User: The target is a STAS domain-containing protein from Mycobacteriaceae.

Target sequence: MSAFEPPLPAGTQRVFRPDPTSFELREEHHRATLSACELPPTTVLVTIHGEIDATNSMALARYIEKRIGDARKLIVDLQTVEFFAASGFAALSNINVVCARRGVRWRLLAGPHVRRLLTICDPDRELPVAKASAKYSRTRPSDRKLLVGGYH

Starting binder sequence: MKSLKEILRELLEFYRELIEKVFEADDPDDEEVRFAIEFLGSSDGQRLMRFAQKLLDRYEAAA

Computed backbone of the complex, before any changes:
């Protein structure tokens, strides 16, 4: 490990800096941490921790678009996102357009907070949420009927 | 006996297969797909993948 190994106290982490043990460019945007790594041969995995709202959703979209580079596959991991506003859905919708334009196949890994928002914002399932998502992104026709009828 | 380089290649192939399961799964209840999603999203899984790739690149560059 490098000599700059000890973590800073909470509340002082507000400056982007490379972390040798994390080794990809990490960016902090308000209450969110963004990072990426390349998964051979041509996949990029972008991971987000924290909260996404109007203060950082544009930064999220720019970061993902920048990290795609020449990749042919993208995984965006939102499983640990603790809050996800409608502006975050708009950012993901923009990425969906970018991926379609560039011929990049992509998938979202949604945690419970993101799934809750997408149930409201993406009822037609235009975003490619990974299929093991529970209630939201089941795509079998029979499950779709049951999901709609399952509200009480 | 497999060399360390061969083991690292197989590990990276395994991770590539997990990625493909996320993209190609037809069955939403497939246990392997659920495992792939959880593992690829874990920090330990991502660190292991990055470390294994870095080691393999080092071994292949030294050849």
């Amino acid at each position: 490990m490098s000599a700059f190994e000890p973590p800073l106290p909470a509340g002082t982490q507000r400056v982007f800096r490379p972390d040798p043990t994390s080794f990809e460019l990490r960016e902090e945007h308000h209450r969110a941490t963004l990072s990426a790594c390349e998964l051979p041969p041509t996949t990029v995995l972008v991971t987000i921790h924290g909260e996404i709202d109007a203060t950082n959703s544009m930064a999220l979209a720019r970061y993902i678009e920048k990290r795609i580079g020449d990749a042919r596959k993208l995984i965006v991991d939102l499983q640990t996102v603790e809050f996800f506003a409608a502006s975050g859905f708009a950012a993901l919708s923009n990425i969906n357009v970018v991926c379609a334009r560039r011929g990049v196949r992509w998938r979202l890994l949604a945690g419970p907070h993101v799934r809750r928002l997408l149930t409201i914002c993406d009822p037609d399932r235009e975003l490619p949420v990974a299929k093991a998502s529970a209630k939201y992104s089941r795509t079998r026709p029979s499950d779709r009927k049951l999901l709609v009828g399952g509200y009480h | 006996m497999k060399s360390l380089k061969e083991i690292l290649r197989e590990l990276l192939e395994f991770y590539r297969e997990l990625i493909e399961k996320v993209f190609e799964a037809d069955d939403p209840d497939d246990e392997e797909v659920r495992f792939a999603i959880e593992f690829l999203g874990s920090s330990d899984g991502q660190r292991l993948m990055r470390f294994a790739q870095k080691l393999l690149d080092r071994y292949e560059a030294a050849a």

All structures and effects here are computed predictions, with no experimental confirmation. What does R16S/F23Q do to the binder?

Reply: It is expected to reduce affinity. Binder helix 1 loses a positive charge and an aromatic ring, but neither design docks reliably, so contacts cannot explain the result. The starting binder remains the reference.

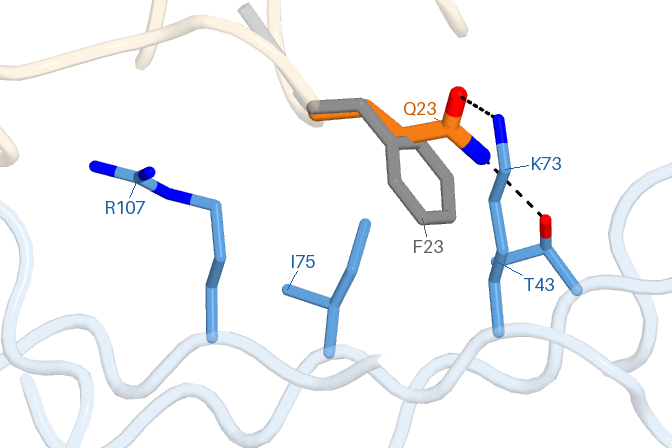
F23Q near target Thr43, Lys73, Ile75 and Arg107, with the old binder overlaid on the new pose, the old side chain gray, the new one orange and target residues blue. The close-ups each come from a single predicted structure, whose polar contacts are dashed; only those that persist from model to model count as bonds in the text.

User: What about E31P/R34Y/R50Q/L55E?

Reply: This mutant is a better predicted binder and becomes the reference. It adopts a defined pose, in which binder Tyr34 on helix 2 lies against target Tyr136 and Ser137 and hydrogen bonds to the Tyr136 backbone. Binder Gln50 on helix 3 meets target Cys37, while binder Pro31 and Glu55 make no lasting contact. Removing two arginines may suit a site rich in basic residues, though no mutation can be credited alone.

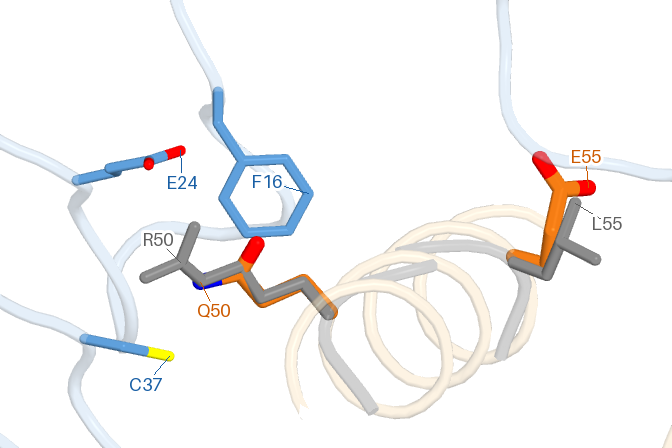
R50Q/L55E with target Phe16, Glu24 and Cys37, the old binder overlaid on the new pose.

User: How does D29Y/I37Y/G41H/L48V fare?

Reply: Predicted affinity decreases sharply, so the reference stays. In it, binder Asp29 in the loop hydrogen bonds to target Ser133, and binder Ile37 and Leu48 rest on target Leu109 and Phe4, respectively. Binder Gly41 grazes target Asp77 and Gln79. Larger residues at 37 and 41 may crowd helix 2 against the target, but the mutant has no reliable pose to confirm this.

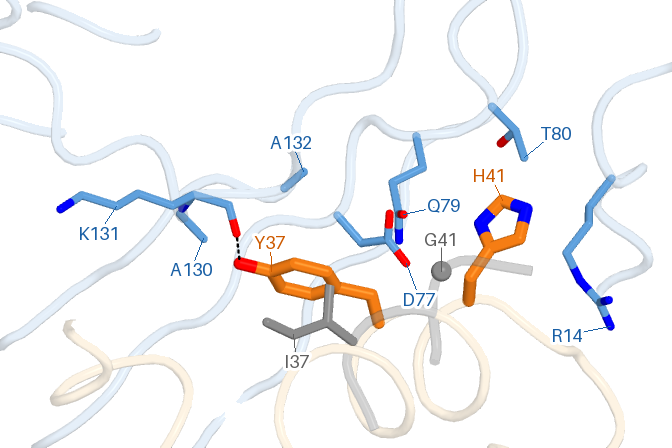
I37Y/G41H with target Asp77, Gln79, Ala130 and Lys131.

User: And E38Q/M49F?

Reply: The pair is predicted to be harmful and is dropped. Binder Glu38 only brushes target Arg138, while binder Met49 sits against target Leu39. A rigid ring may fit there less easily than flexible methionine, although the mutant's placement is uncertain.

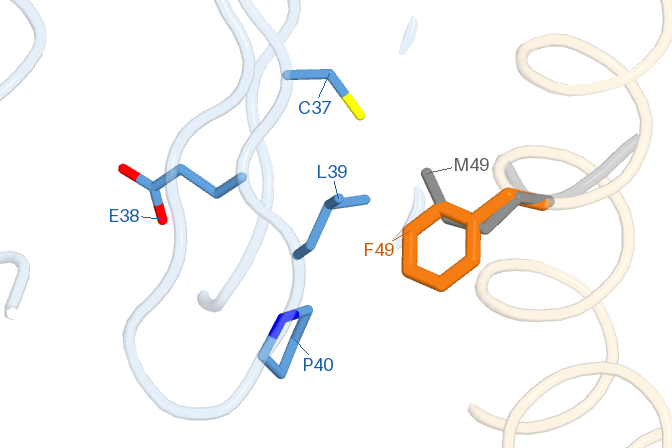
M49F overlaid on the reference pose, with target Cys37, Glu38, Leu39 and Pro40.

User: What happens with L4R/K54R?

Reply: It is a predicted loss, leaving the reference in place. Binder Leu4 on helix 1 contacts target Ala3, and binder Lys54 just reaches target Pro18. The mutant has no dependable pose, and these modest contacts do not reveal why.

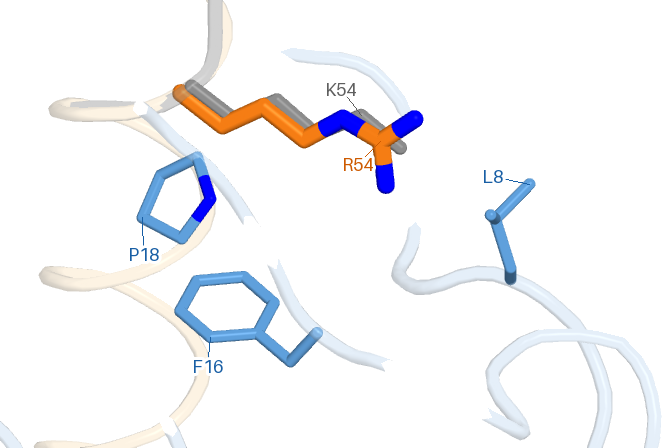
K54R overlaid on the reference pose, with target Leu8, Phe16 and Pro18.

User: What does Q53F/D57K do?

Reply: Predicted affinity is about unchanged, and the reference stays. The pose shifts, and binder Phe53 settles against target Pro40, which the glutamine hardly reaches. Binder position 57 has no stable partner either way. Aromatic rings often pair well with proline, but this contact brings no net benefit.

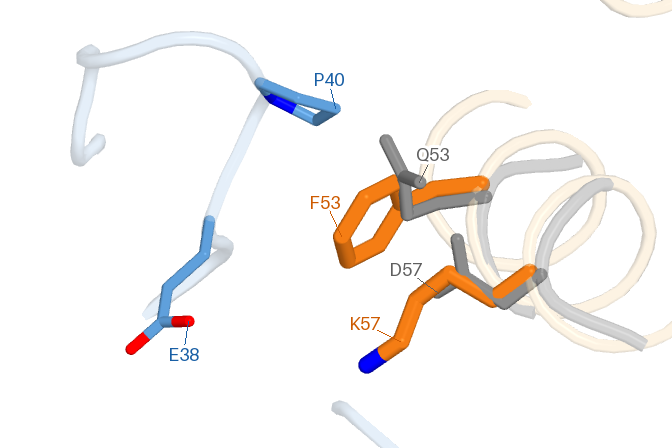
Q53F/D57K with target Glu38 and Pro40, the old binder overlaid on the new pose.

User: How about R16I/F23I/D29N/Y34F?

Reply: It is a poorer predicted binder and is not kept. In the reference, binder Phe23 nestles among target Lys73, Ile75, Arg105, Trp106 and Arg107, with a backbone hydrogen bond to Arg107. Beta-branched isoleucine may fit this strand surface poorly. However, the hydrogen-bonding binder residues Asp29 and Tyr34 also change, as does Arg16 beside target Pro40 and Pro41. Without a reliable pose, the cause stays open.

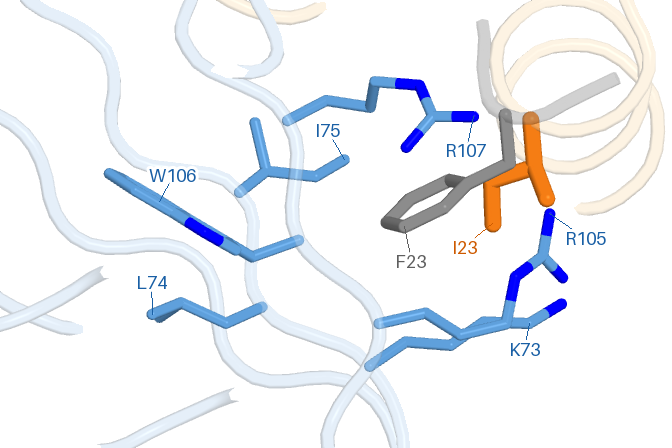
F23I overlaid on the reference pose, with target Lys73, Ile75, Arg105, Trp106 and Arg107.

User: And I7W/L48F/F51V?

Reply: It is expected to reduce affinity, so the reference holds. Binder Leu48 and Phe51 both lean on target Phe4, while binder Ile7 has no regular target partner. Resizing these hydrophobic residues could disturb that patch or the binder's own core, but the mutant cannot be placed with confidence.

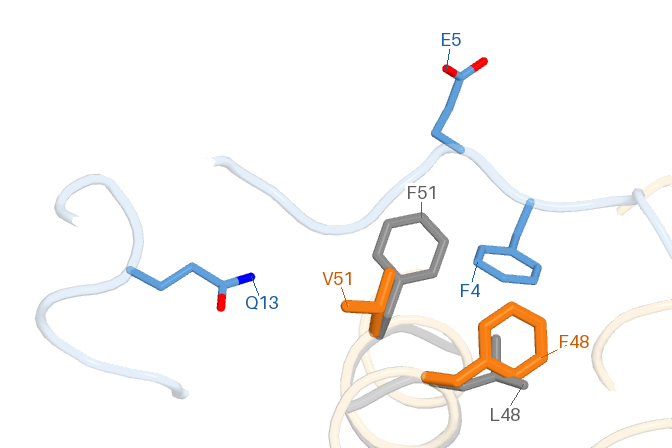
L48F/F51V overlaid on the reference pose, with target Phe4, Glu5 and Gln13.

User: What comes of Y34E/K54Y?

Reply: It is predicted to be harmless, with no gain to carry forward. Neither new residue holds a target contact, so binder position 34 gives up target Tyr136 and Ser137. The pose moves, also breaking the backbone hydrogen bond between binder Pro28 and target Ser133. The contacts do not explain this tolerance, which suggests that binder Tyr34 is replaceable.

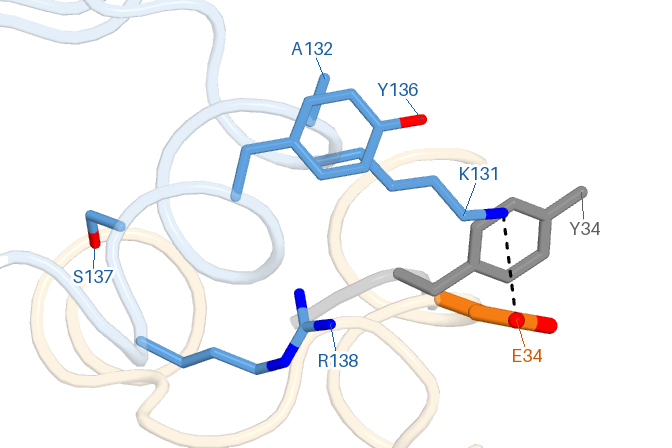
Y34E with target Tyr136, Ser137 and Arg138.

User: What about I7V/Y15F/D29K?

Reply: Predicted affinity stays about level, and the reference is retained. Binder positions 7 and 15 lack steady target contacts before and after. The pose shifts, and binder positions 28 and 29 both lose their hydrogen bonds to target Ser133, so those bonds appear dispensable here.

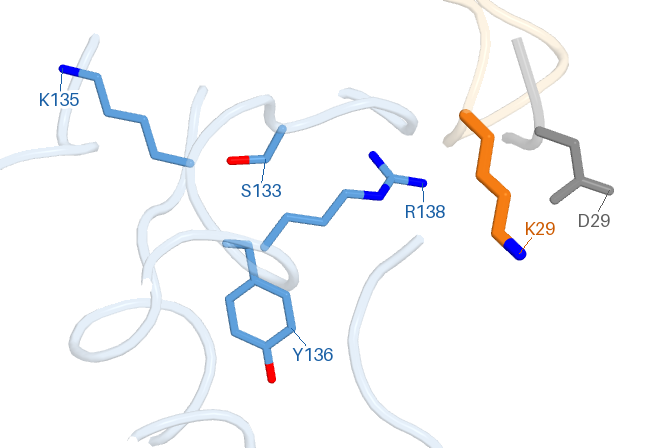
D29K with target Ser133, Lys135, Tyr136 and Arg138.

User: How does D29Y/V33A/K54R compare?

Reply: It is predicted to be neutral and is not adopted. Binder Tyr29 trades the bond to target Ser133 for contact with Arg138, and binder Ala33 skims target Ala132. As the pose adjusts, binder Arg47 gains a salt bridge to target Asp19, while binder Val22 leaves target Arg107. Such exchanges may cancel out. D29Y and K54R, both seen in poorer mutants, are tolerated in this combination.

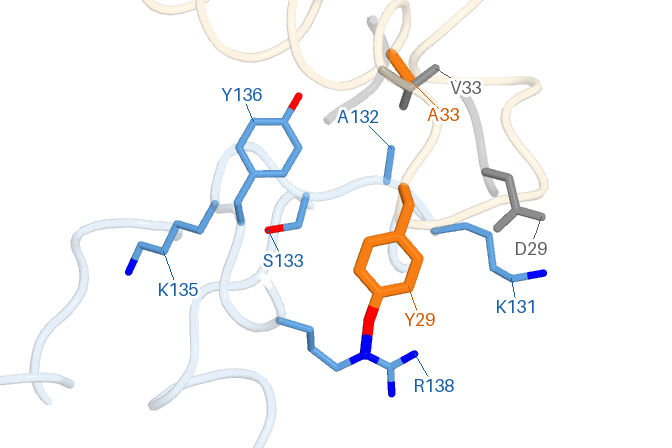
D29Y/V33A with target Lys131, Ala132, Ser133 and Arg138.

User: What is the effect of L4R/F23L?

Reply: Predicted affinity decreases, and the reference stands. The mutations replace binder Leu4, next to target Ala3, and shrink binder Phe23, which spans the target strands bearing Ile75 and Trp106. No trustworthy pose emerges, and the two effects cannot be separated.

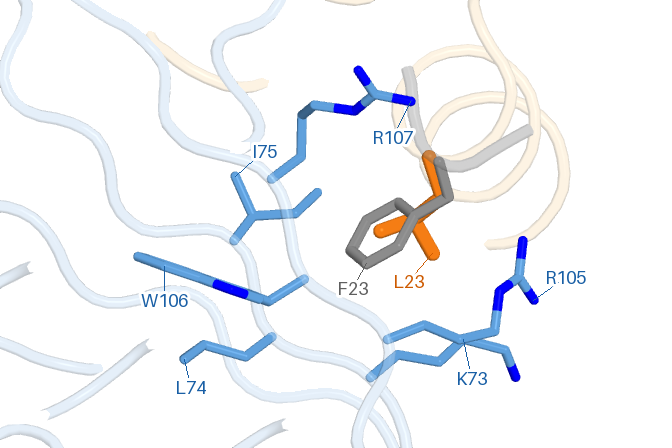
F23L with target Lys73, Ile75, Arg105, Trp106 and Arg107.

User: And P31M/I37Y?

Reply: This is a large predicted loss, and the mutant is discarded. Binder Pro31 has no lasting target contact, whereas binder Ile37 makes a hydrophobic contact with target Leu109. Both mutants carrying I37Y fall steeply and lack a clear pose, suggesting that tyrosine is too bulky or polar here, though neither isolates it.

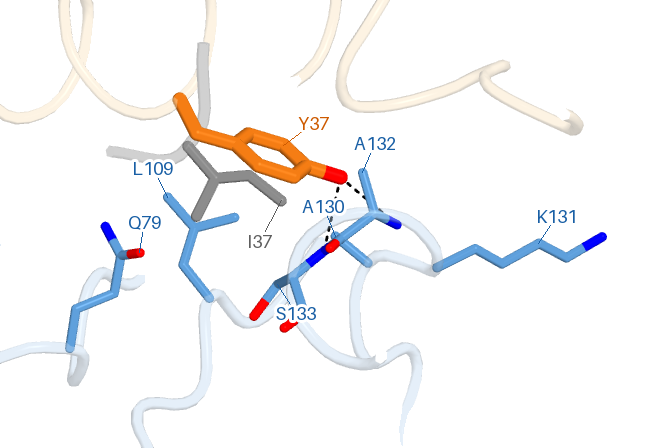
I37Y with target Gln79, Leu109, Ala130 and Ser133.

User: What does L4E/F23L/V33F do?

Reply: It is expected to enhance affinity and becomes the reference. Binder Leu23 retains contact with target Lys73, Arg105 and Trp106, plus the backbone bond to Arg107. In the shifted pose, binder Val22 takes over target Ile75. Binder Phe33 lightly touches target Ala130, and binder Glu4 lets go of target Ala3. Since F23L also occurs in a poorer mutant, the difference seems to lie at binder position 4, 33 or both.

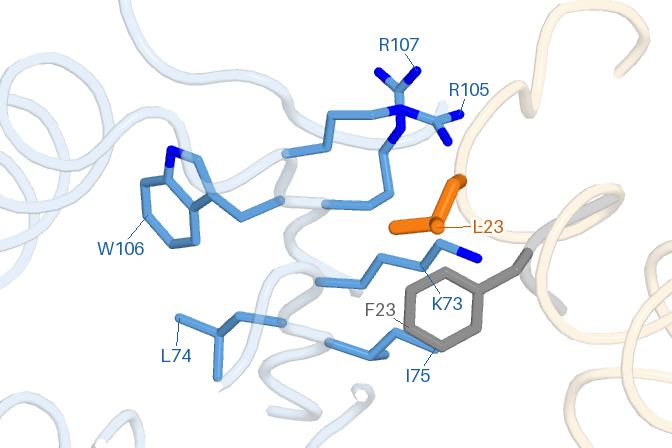
F23L with target Lys73, Ile75, Arg105, Trp106 and Arg107.

User: How about E20D/M49G?

Reply: Predicted affinity increases, and both mutations join the reference. Binder Asp20 keeps the salt bridge to target Lys73 but loses the one to Arg105. Binder position 49 swaps a faint contact with target Leu39 for one with Pro40. The pose shifts, bringing binder Glu24 against target Arg105 and binder Phe33 more fully onto target Ala130. The smaller residues may let the binder seat more closely.

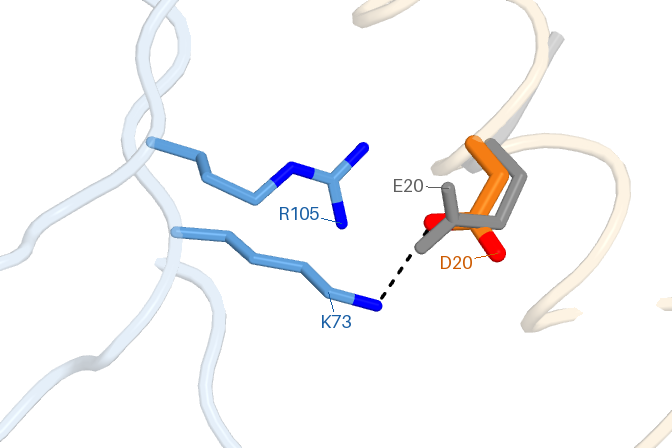
E20D with target Lys73 and Arg105.

User: What happens with E4R/F51D?

Reply: The pair is predicted to be helpful and is carried forward. Neither binder position has a steady target contact before or after, so direct contacts do not explain the gain. Arg4, present in two poorer mutants, is evidently acceptable in this setting.

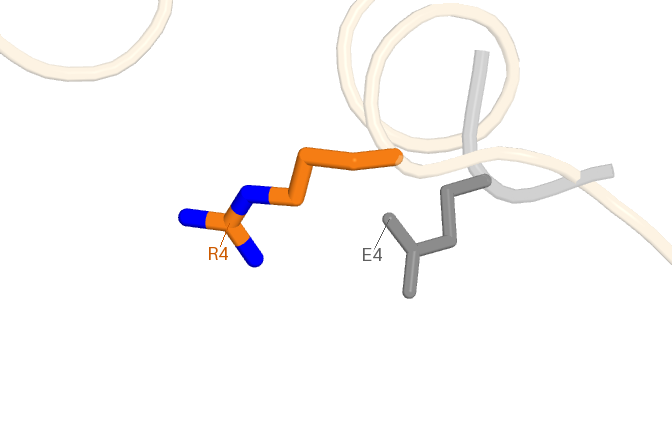
E4R, with no target residue near enough to be drawn.

User: Which design is best overall, and what does this target want from a binder?

Reply: The best design is: MKSRKEILRELLEFYRELIDKVLEADDPDDPEFYFAIEFLGSSDGQRLGQDAQKELDRYEAAA

It carries L4R/E20D/F23L/E31P/V33F/R34Y/M49G/R50Q/F51D/L55E and is a far better predicted binder than the start, with a confidently modelled interface.

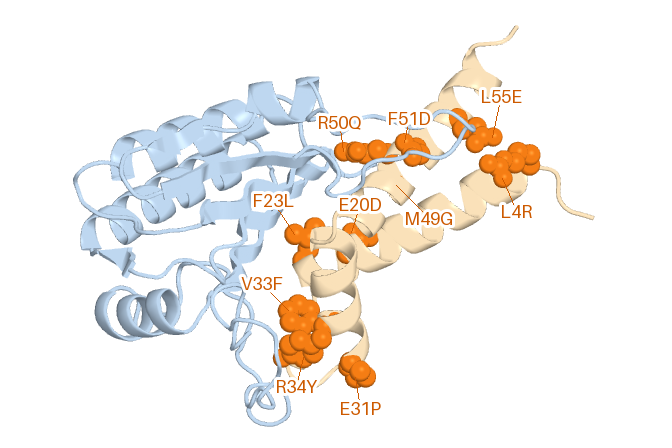
The whole final complex, with the target pale blue, the binder pale orange and side chains that differ from the start as orange spheres.

The predictions favor hydrophobic residues flanked by acids on binder helix 1. Binder Tyr15 and Ile19 cover target Leu39, while binder Val22 and Leu23 meet target Ile75 and Trp106, respectively, and both form backbone hydrogen bonds to Arg107. In this complex, binder Asp20 forms salt bridges with target Lys73 and Arg105, and binder Glu24 also pairs with that arginine.

On helix 2, they favor aliphatic binder Ile37 against target Leu109 and aromatic binder Phe33 against target Ala130. Binder Asp29 and Tyr34 engage target Ser133 and Tyr136 but tolerate replacement. On helix 3, the favored combination has glycine at 49, with binder glutamines 46, 50 and 53 lining target Cys37 through Pro40.

The predictions argue most strongly against tyrosine at binder position 37, and more tentatively against glutamine or isoleucine at 23 and phenylalanine at 49. Each of these preferences is inferred from mutations made in combination.